User: The target is a FAS1-like dehydratase domain-containing protein from Gammaproteobacteria.

Target sequence: MLDKTLIGKSFPPLLVDVDKWQLKFFAKAVNEENPIYFDEQAAIAEGYRSILAPPTYGVTLGCAVPDPFARAKAVGLDATKILHTAQSFEYFEPICGGDQITLVATITDVFEKRGGAFKFMIEETVATNQLGQLTTRFRQTVVERA

Starting 65-residue minibinder: QKLTPAQKEALSKFAPLMPDLSPEELASYMLQVREFDKEAAAAIEAAKARGEKPVTVSKEFEIPR

Here is the predicted structure of the unmutated complex.
């Protein structure tokens, strides 16, 4: 059922625009308080291009697509049973409102646990901004619940 | 530990990745994301003060299996 031949496969680049209204909305939802997430002039005064994306905003970046489950489905996971079990981020350059981010996802592992009761996919995503700068590299683990 | 109605609405836009969660499970996950964001922001700010890059943070979510 699981397609382990996809381990190591990189997928076509995905371009997403970082919408300032969505950034402020997310920042409020995760209870960020620093003006750099809300106030353009405060962010510029601190040297940013515009308001800053909250650190965990990356969990949403790959979802701005017609089918955010496409890679999980490709390896054989049931999209209706997917849980997000782990997340990591490496932060290099900031992501700011108005940026255009290129995302390249690579499946790094596909495996089962407990006799196939739990099916896992791990992927890494490299996020590059419109200036060619590496902003964030992130890794997410999802599981199909039994 | 409660999310306000406004916080629930905001975070639900970002939780379609787990369509089979109960309302309680979804609220728990979203509170963990909020906690993770706070920890990550603090780590980034501390590293910036020291002139250090990259900053790495990780979270394992407590979600029913």
């Amino acid at each position: 059922m699981l397609d382990k031949t996809l381990i190591g496969k990189s997928f076509p680049p995905l371009l997403v625009d970082v919408d300032k209204w969505q950034l402020k909305f997310f920042a409020k939802a995760v209870n960020e308080e620093n003006p750099i997430y809300f106030d353009e002039q405060a962010a510029i005064a601190e040297g940013y291009r515009s308001i800053l994306a909250p650190p965990t905003y990356g969990v949403t970046l790959g979802c701005a697509v017609p089918d955010p489950f496409a890679r999980a489905k490709a390896v054989g996971l049931d999209a209706t049973k997917i849980l997000h079990t782990a997340q990591s981020f490496e932060y290099f350059e900031p992501i700011c409102g108005g940026d255009q981010i290129t995302l390249v996802a690579t499946i790094t592992d596909v495996f089962e646990k407990r006799g196939g009761a739990f099916k896992f996919m791990i992927e890494e995503t490299v996020a590059t901004n419109q200036l060619g700068q590496l902003t964030t590299r992130f890794r997410q683990t999802v599981v199909e619940r039994a | 530990q409660k999310l306000t109605p406004a916080q629930k609405e905001a975070l639900s836009k970002f939780a379609p990745l787990m369509p089979d969660l109960s309302p309680e499970e979804l609220a728990s996950y979203m509170l963990q994301v909020r906690e993770f964001d706070k920890e990550a922001a603090a780590a980034i700010e501390a590293a910036k003060a020291r002139g250090e890059k990259p900053v790495t943070v990780s979270k394992e979510f407590e979600i029913p299996r």

Where is the site?

Model: It spans a target strand, which pairs with the binder's strand, and nearby helices and loops facing the binder's two helices. All structures and binding changes here are computed predictions, not measurements. Residues are the binder's unless marked as the target's.

User: Ser58 touches target Ser88, and Lys59 pairs backbones with target Gln87. Is Ser58→Asp/Lys59→His an upgrade?

Model: No, a predicted downgrade. Asp58 hydrogen-bonds to target Ser88 and the pairing survives, so the contacts don't explain it.

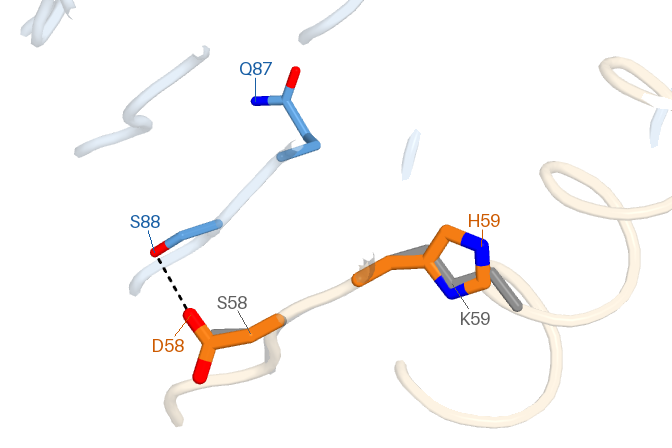
Ser58→Asp/Lys59→His by target Gln87 and Ser88, with old side chains gray, new ones orange and target residues blue. Dashes in these pictures mark polar contacts in a single prediction; the description keeps to bonds found in a majority of the models.

User: Leu17 touches target Cys63 and Phe69; Phe61 lines target His84 through Gln87. Is Leu17→Asn/Phe61→Trp predicted to bind better?

Model: No, predicted worse. Trp61 hydrogen-bonds to target His84, but contacts with target Phe69 and Ala86 disappear, suggesting poorer hydrophobic packing.

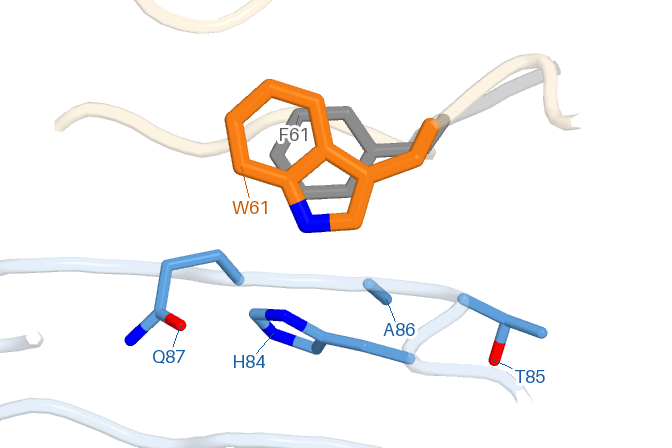
Phe61→Trp by target His84 through Gln87.

User: Leu11 rests against target Ala29. Would Leu11→Ile/Lys59→Arg disrupt binding?

Model: No, predicted binding looks undisturbed. Ile11 loses that apparently dispensable contact, while Arg59 preserves the pairing and positive charge. The baseline stays.

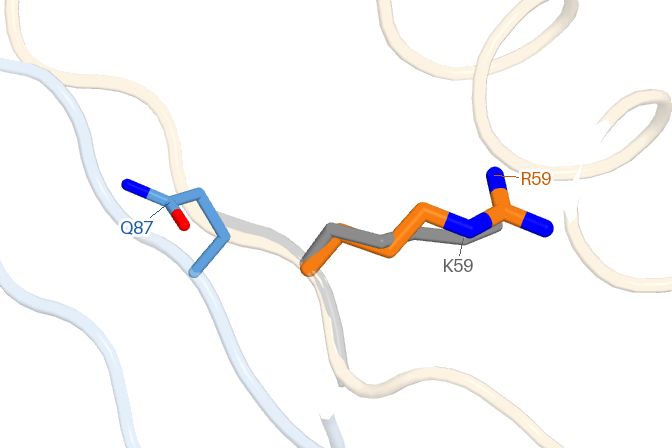
Lys59→Arg by target Gln87.

User: Val55 pairs with and packs against target Tyr91. Would Val55→Leu/Lys59→Asn bind weaker than the baseline, or stronger?

Model: Much weaker, by prediction. Both backbone bonds persist, but Leu55 loses the packing. Valine may fit better, and both replacements are poorer strand formers.

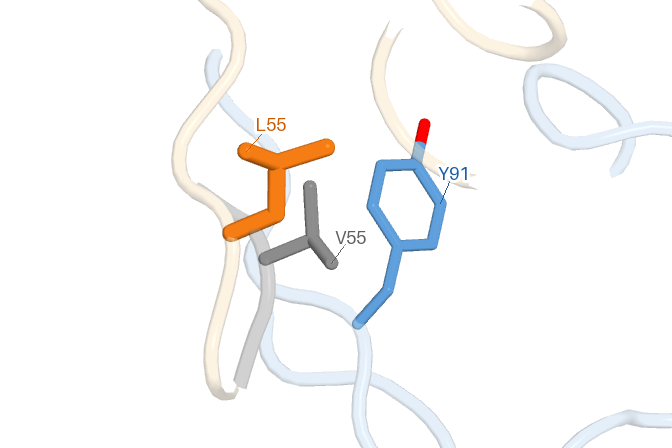
Val55→Leu by target Tyr91.

User: Back opposite target Ser88 and Gln87, is Ser58→Thr/Lys59→Leu an upgrade?

Model: No, a computed downgrade. Local contacts hold while those of the binder's first helix shift, leaving the cause unclear.

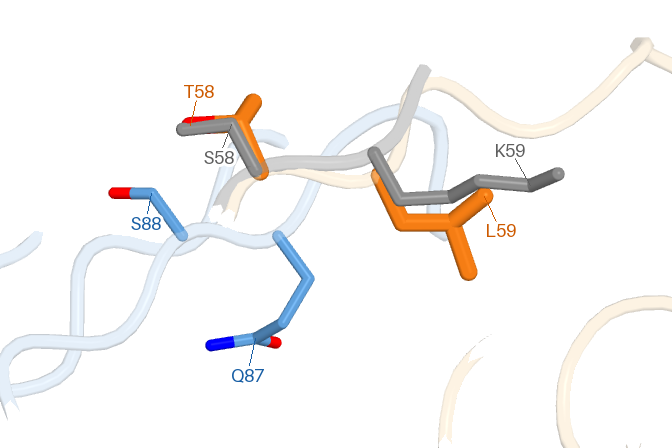
Ser58→Thr/Lys59→Leu by target Gln87 and Ser88.

User: Glu45 has no stable target partner. Is Glu45→Met/Lys59→Leu predicted to be the better binder?

Model: No, predicted worse. Met45 only grazes target Tyr48, and Leu59 keeps the pairing. Leu59 is suspect in both setbacks, though neither isolates it.

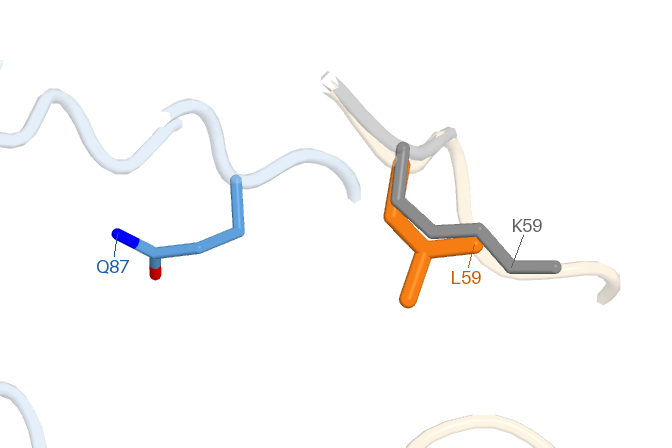
Lys59→Leu by target Gln87.

User: Phe36 nestles against target Thr56, Gln87 and Phe89; Gly51 makes no lasting contact. Would Phe36→Leu/Gly51→Ala disrupt binding?

Model: No, modelled binding is about the same, and the baseline stays. Leu36 reaches the same partners, so another sizeable hydrophobic residue seems tolerable here. Ala51 remains unengaged.

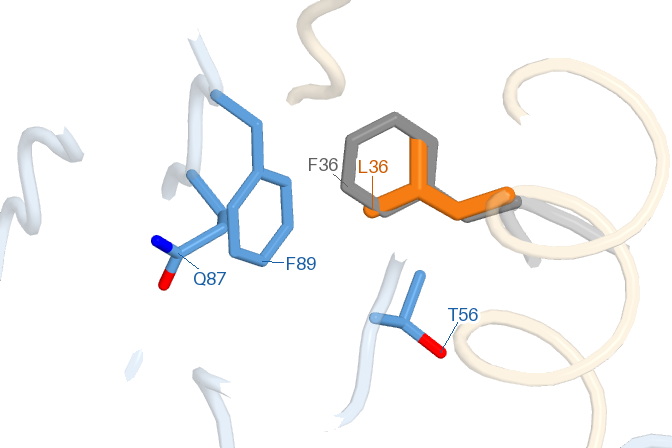
Phe36→Leu by target Thr56, Gln87 and Phe89.

User: The binder's own Thr56 touches target Glu90. Would Phe36→Thr/Thr56→Met bind weaker or stronger?

Model: Far weaker is the prediction. Thr36 loses target Gln87 and Phe89, Met56 only brushes the target, and neighbouring strand packing thins. Threonine is probably too small to replace the ring.

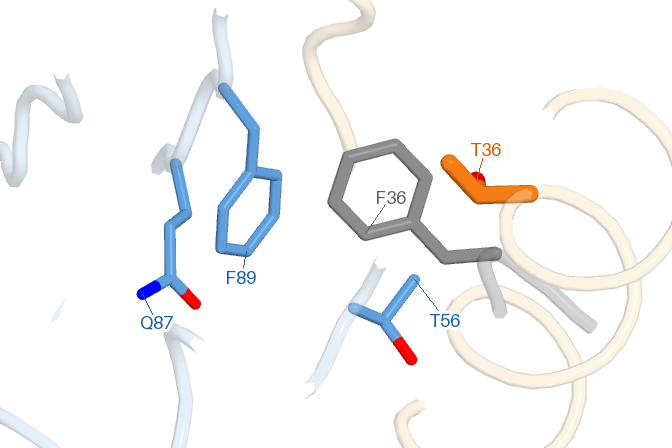
Phe36→Thr by target Thr56, Gln87 and Phe89.

User: Asp37 hydrogen-bonds to target Thr56's backbone and side chain; Lys53 forms a salt bridge with target Glu93. Is Asp37→Trp/Lys53→Gln an upgrade?

Model: No, a large predicted downgrade. Those bonds all vanish. Trp37 lies against target Val30, Pro54 and Pro55, but its bulk apparently cannot make up for the lost polar interactions.

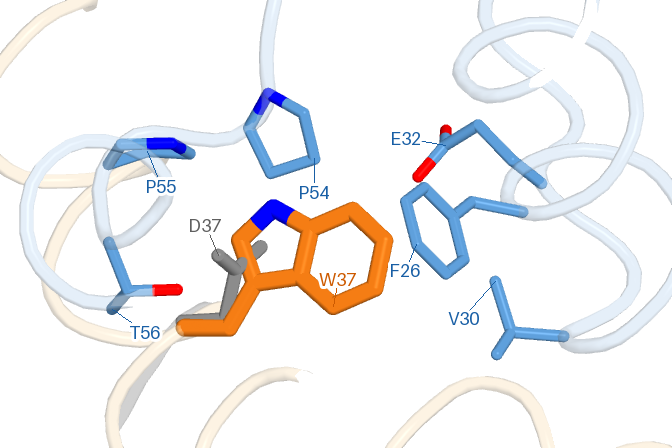
Asp37→Trp by target Val30, Pro54, Pro55 and Thr56.

User: Returning to the positions facing target Ala29 and Gln87, is Leu11→Ile/Lys59→Gln predicted to bind better?

Model: No, predicted worse. Gln59 adds a hydrogen bond to target Gln87, but Tyr29 loses its bond to target His84. The earlier Arg59 step also carries Ile11, so arginine outperforms glutamine here, perhaps through length or charge.

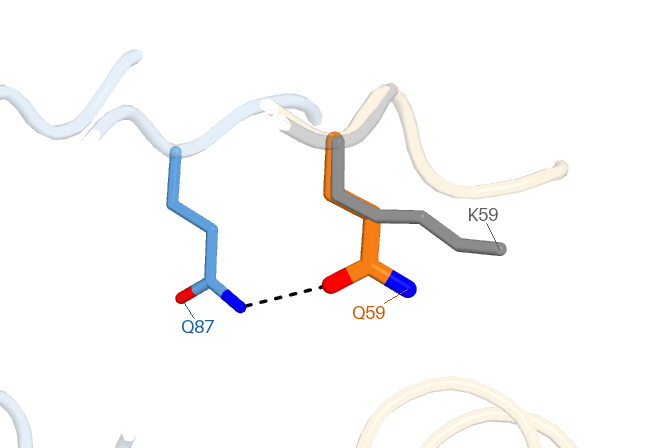
Lys59→Gln by target Gln87.

User: Tyr29 packs against and hydrogen-bonds to target His84; Pro54 touches target Phe92. Would Tyr29→Leu/Pro54→Gly disrupt binding?

Model: Yes, predicted binding suffers. Leu29 disengages and Gly54 only skims the surface. The missing phenol group and a floppier loop could both contribute.

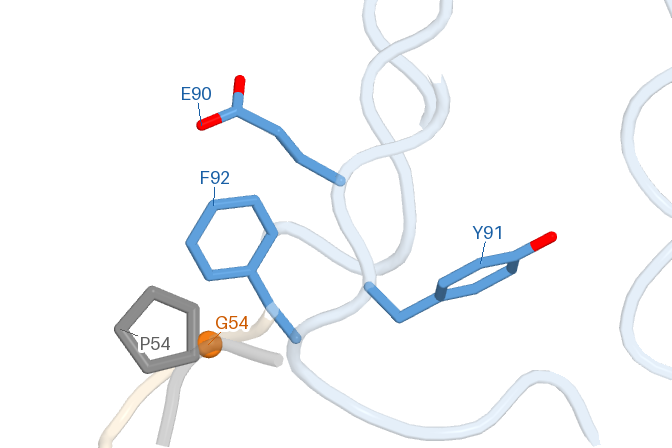
Pro54→Gly by target Glu90, Tyr91 and Phe92.

User: Ala10 touches target Phe25. Would Ala10→Met/Phe36→Tyr bind weaker or stronger?

Model: Weaker, the prediction suggests. Met10 adds target Phe26 and Ala29, and Tyr36 hydrogen-bonds to target Gln87's backbone. However, Leu11, Phe14 and Val57 lose contacts, possibly through crowding.

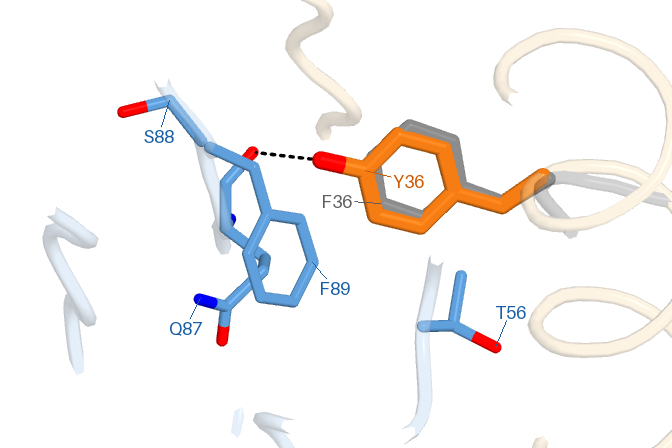
Phe36→Tyr by target Thr56, Gln87 and Phe89.

User: Glu25 forms a salt bridge with target Arg145; Val33 grazes target Val30 and Thr56. Is Glu25→Asp/Val33→Ala an upgrade?

Model: No, a steep computed downgrade. Both shorter side chains lose contact. Aspartate keeps the charge but seemingly lacks the reach, and alanine may leave a gap.

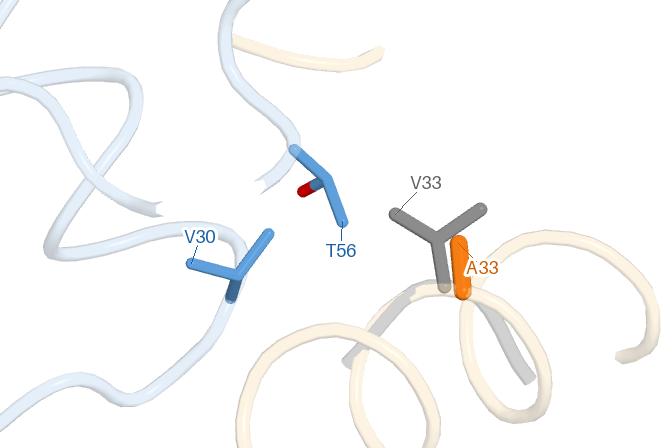
Val33→Ala by target Val30 and Thr56.

User: Asp37 touches target Val30 and bonds to target Thr56; Ile63 touches target Leu83. Is Asp37→Glu/Ile63→Phe predicted to bind better?

Model: Yes, predicted better, and it becomes the baseline. Glu37 keeps the hydrogen bonds and adds packing against target Pro54, Pro55 and the like-charged Glu32. Phe63 covers target Leu83, His84 and Thr85. Either broader footprint could explain the gain.

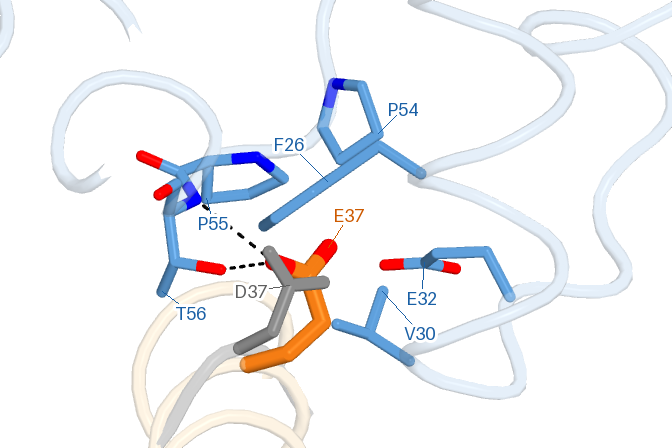
Asp37→Glu by target Val30, Glu32, Pro54, Pro55 and Thr56.

User: Glu9 now touches target Phe25; Ala41 brushes target Glu32 and Pro55. Would Glu9→Arg/Ala41→Ser disrupt binding?

Model: No, predicted binding looks unchanged, so the baseline stays. Ser41 hydrogen-bonds to target Glu32 while Arg9 disengages, perhaps an even trade.

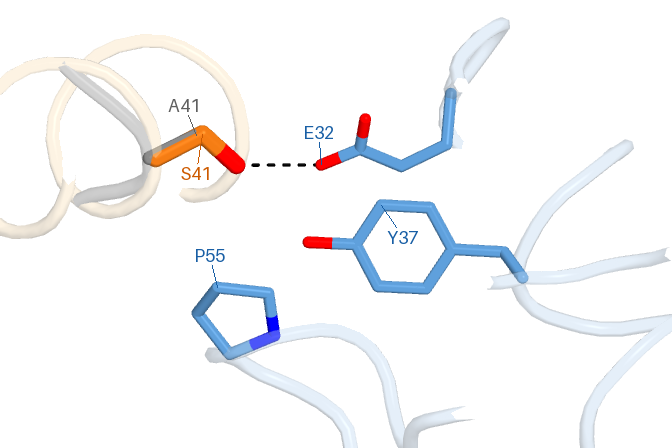
Ala41→Ser by target Glu32, Tyr37 and Pro55.

User: Ala10 meets target Phe25, and Met30 meets target Ala29. Would Ala10→Leu/Met30→Tyr bind weaker or stronger?

Model: Stronger, by prediction, making this the baseline. Leu10 settles against target Phe26 and Ala29, while Tyr30 hydrogen-bonds to that alanine's backbone. Fuller hydrophobic packing, the new bond or both may help.

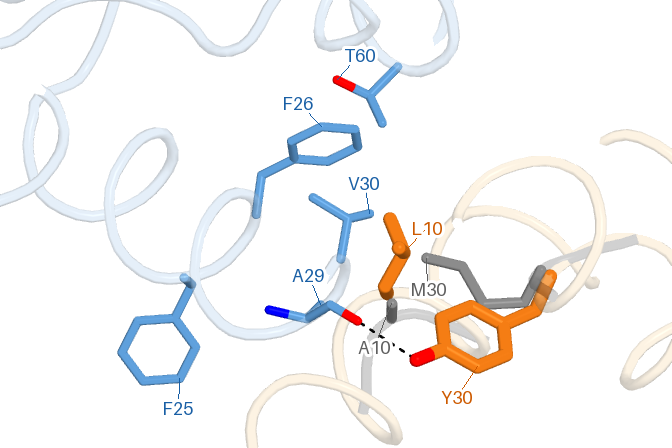
Ala10→Leu/Met30→Tyr by target Phe25, Phe26 and Ala29.

User: Phe36 still contacts target Thr56, Gln87 and Phe89, and Lys59 still pairs with target Gln87. Is Phe36→Leu/Lys59→Met an upgrade?

Model: No, a predicted downgrade. Met59 keeps the pairing, but this time Leu36 misses target Phe89, suggesting leucine fills the space less reliably than phenylalanine.

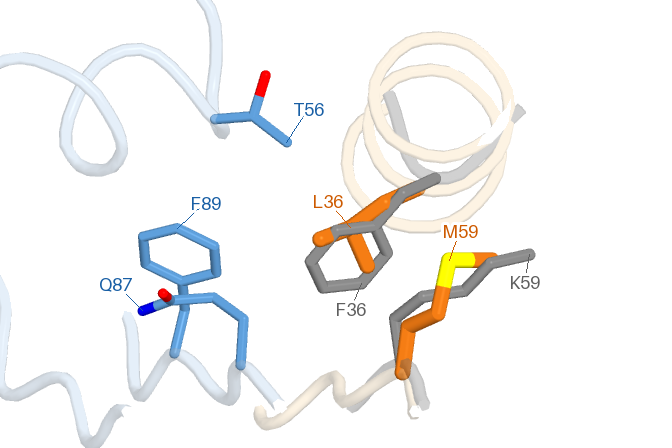
Phe36→Leu/Lys59→Met by target Thr56, Gln87 and Phe89.

User: Lys48 just grazes target Tyr48. Is Lys48→Arg/Lys59→Met predicted to be the better binder?

Model: No, predicted worse. Arg48 gains a salt bridge to target Glu46 and a hydrogen bond to target Tyr48, and Met59 stays paired. These contacts don't account for the decline.

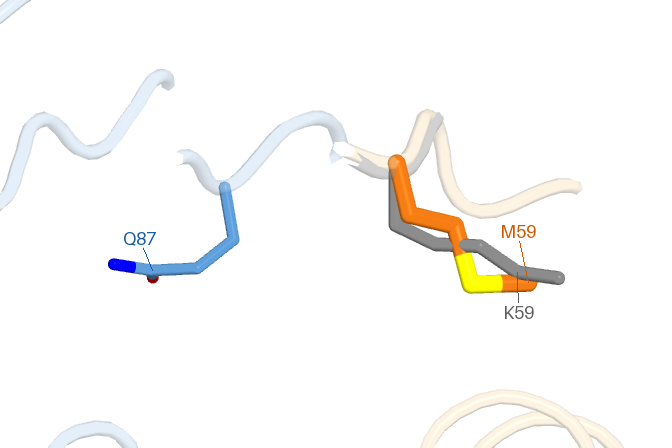
Lys59→Met by target Gln87.

User: Pro16 lightly contacts target Phe69. Would Pro16→Ala/Lys59→Met disrupt binding?

Model: No, computed binding looks undisturbed, and the baseline stays. Both positions keep their contacts, which suggests that position 59 does not strictly need a positive charge.

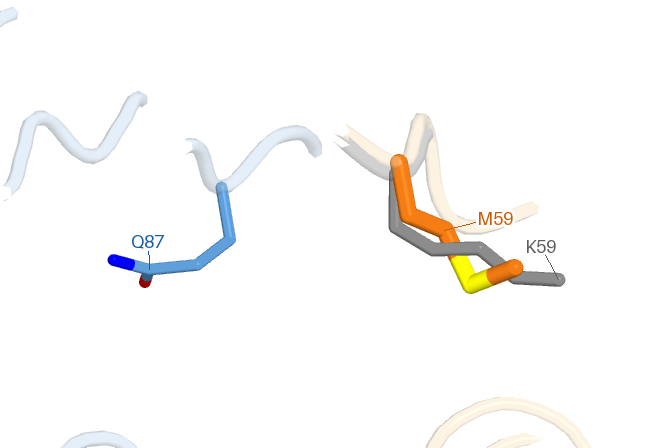
Lys59→Met by target Gln87.

User: Which design is best overall?

Model: The one carrying Ala10→Leu/Met30→Tyr/Asp37→Glu/Ile63→Phe, which is predicted to bind far better than the start.

Its sequence: QKLTPAQKELLSKFAPLMPDLSPEELASYYLQVREFEKEAAAAIEAAKARGEKPVTVSKEFEFPR

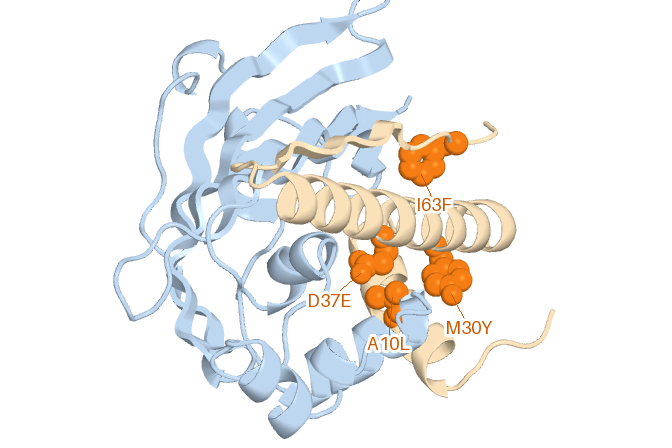
The final complex, with the target pale blue, the binder pale orange and the changed side chains as orange spheres.

User: What does this target want from a binder?

Model: The predictions favor a strand whose positions 55, 57, 59 and 61 pair backbones with target Tyr91, Phe89, Gln87 and Thr85. Pairing alone seems insufficient, since many poorer variants retain it. The best design keeps Val55, Val57, Phe61 and Lys59, where long, flexible arginine or methionine can also be tolerated.

On the second helix, they favor a large hydrophobic residue at 36, most reliably phenylalanine, and a carboxylate at 37 bonding to target Thr56. Glu25 reaching target Arg145 and Tyr29 meeting target His84 also look worth keeping. The gains come in pairs, so credit is shared: Glu37 with aromatic Phe63, and hydrophobic Leu10 with hydrogen-bonding Tyr30.

They most disfavor variants that shorten 25 and 33, put threonine at 36, put tryptophan at 37, or combine Leu55 with Asn59, though no step tests these mutations singly. An extra hydrogen bond or salt bridge does not by itself ensure stronger predicted binding.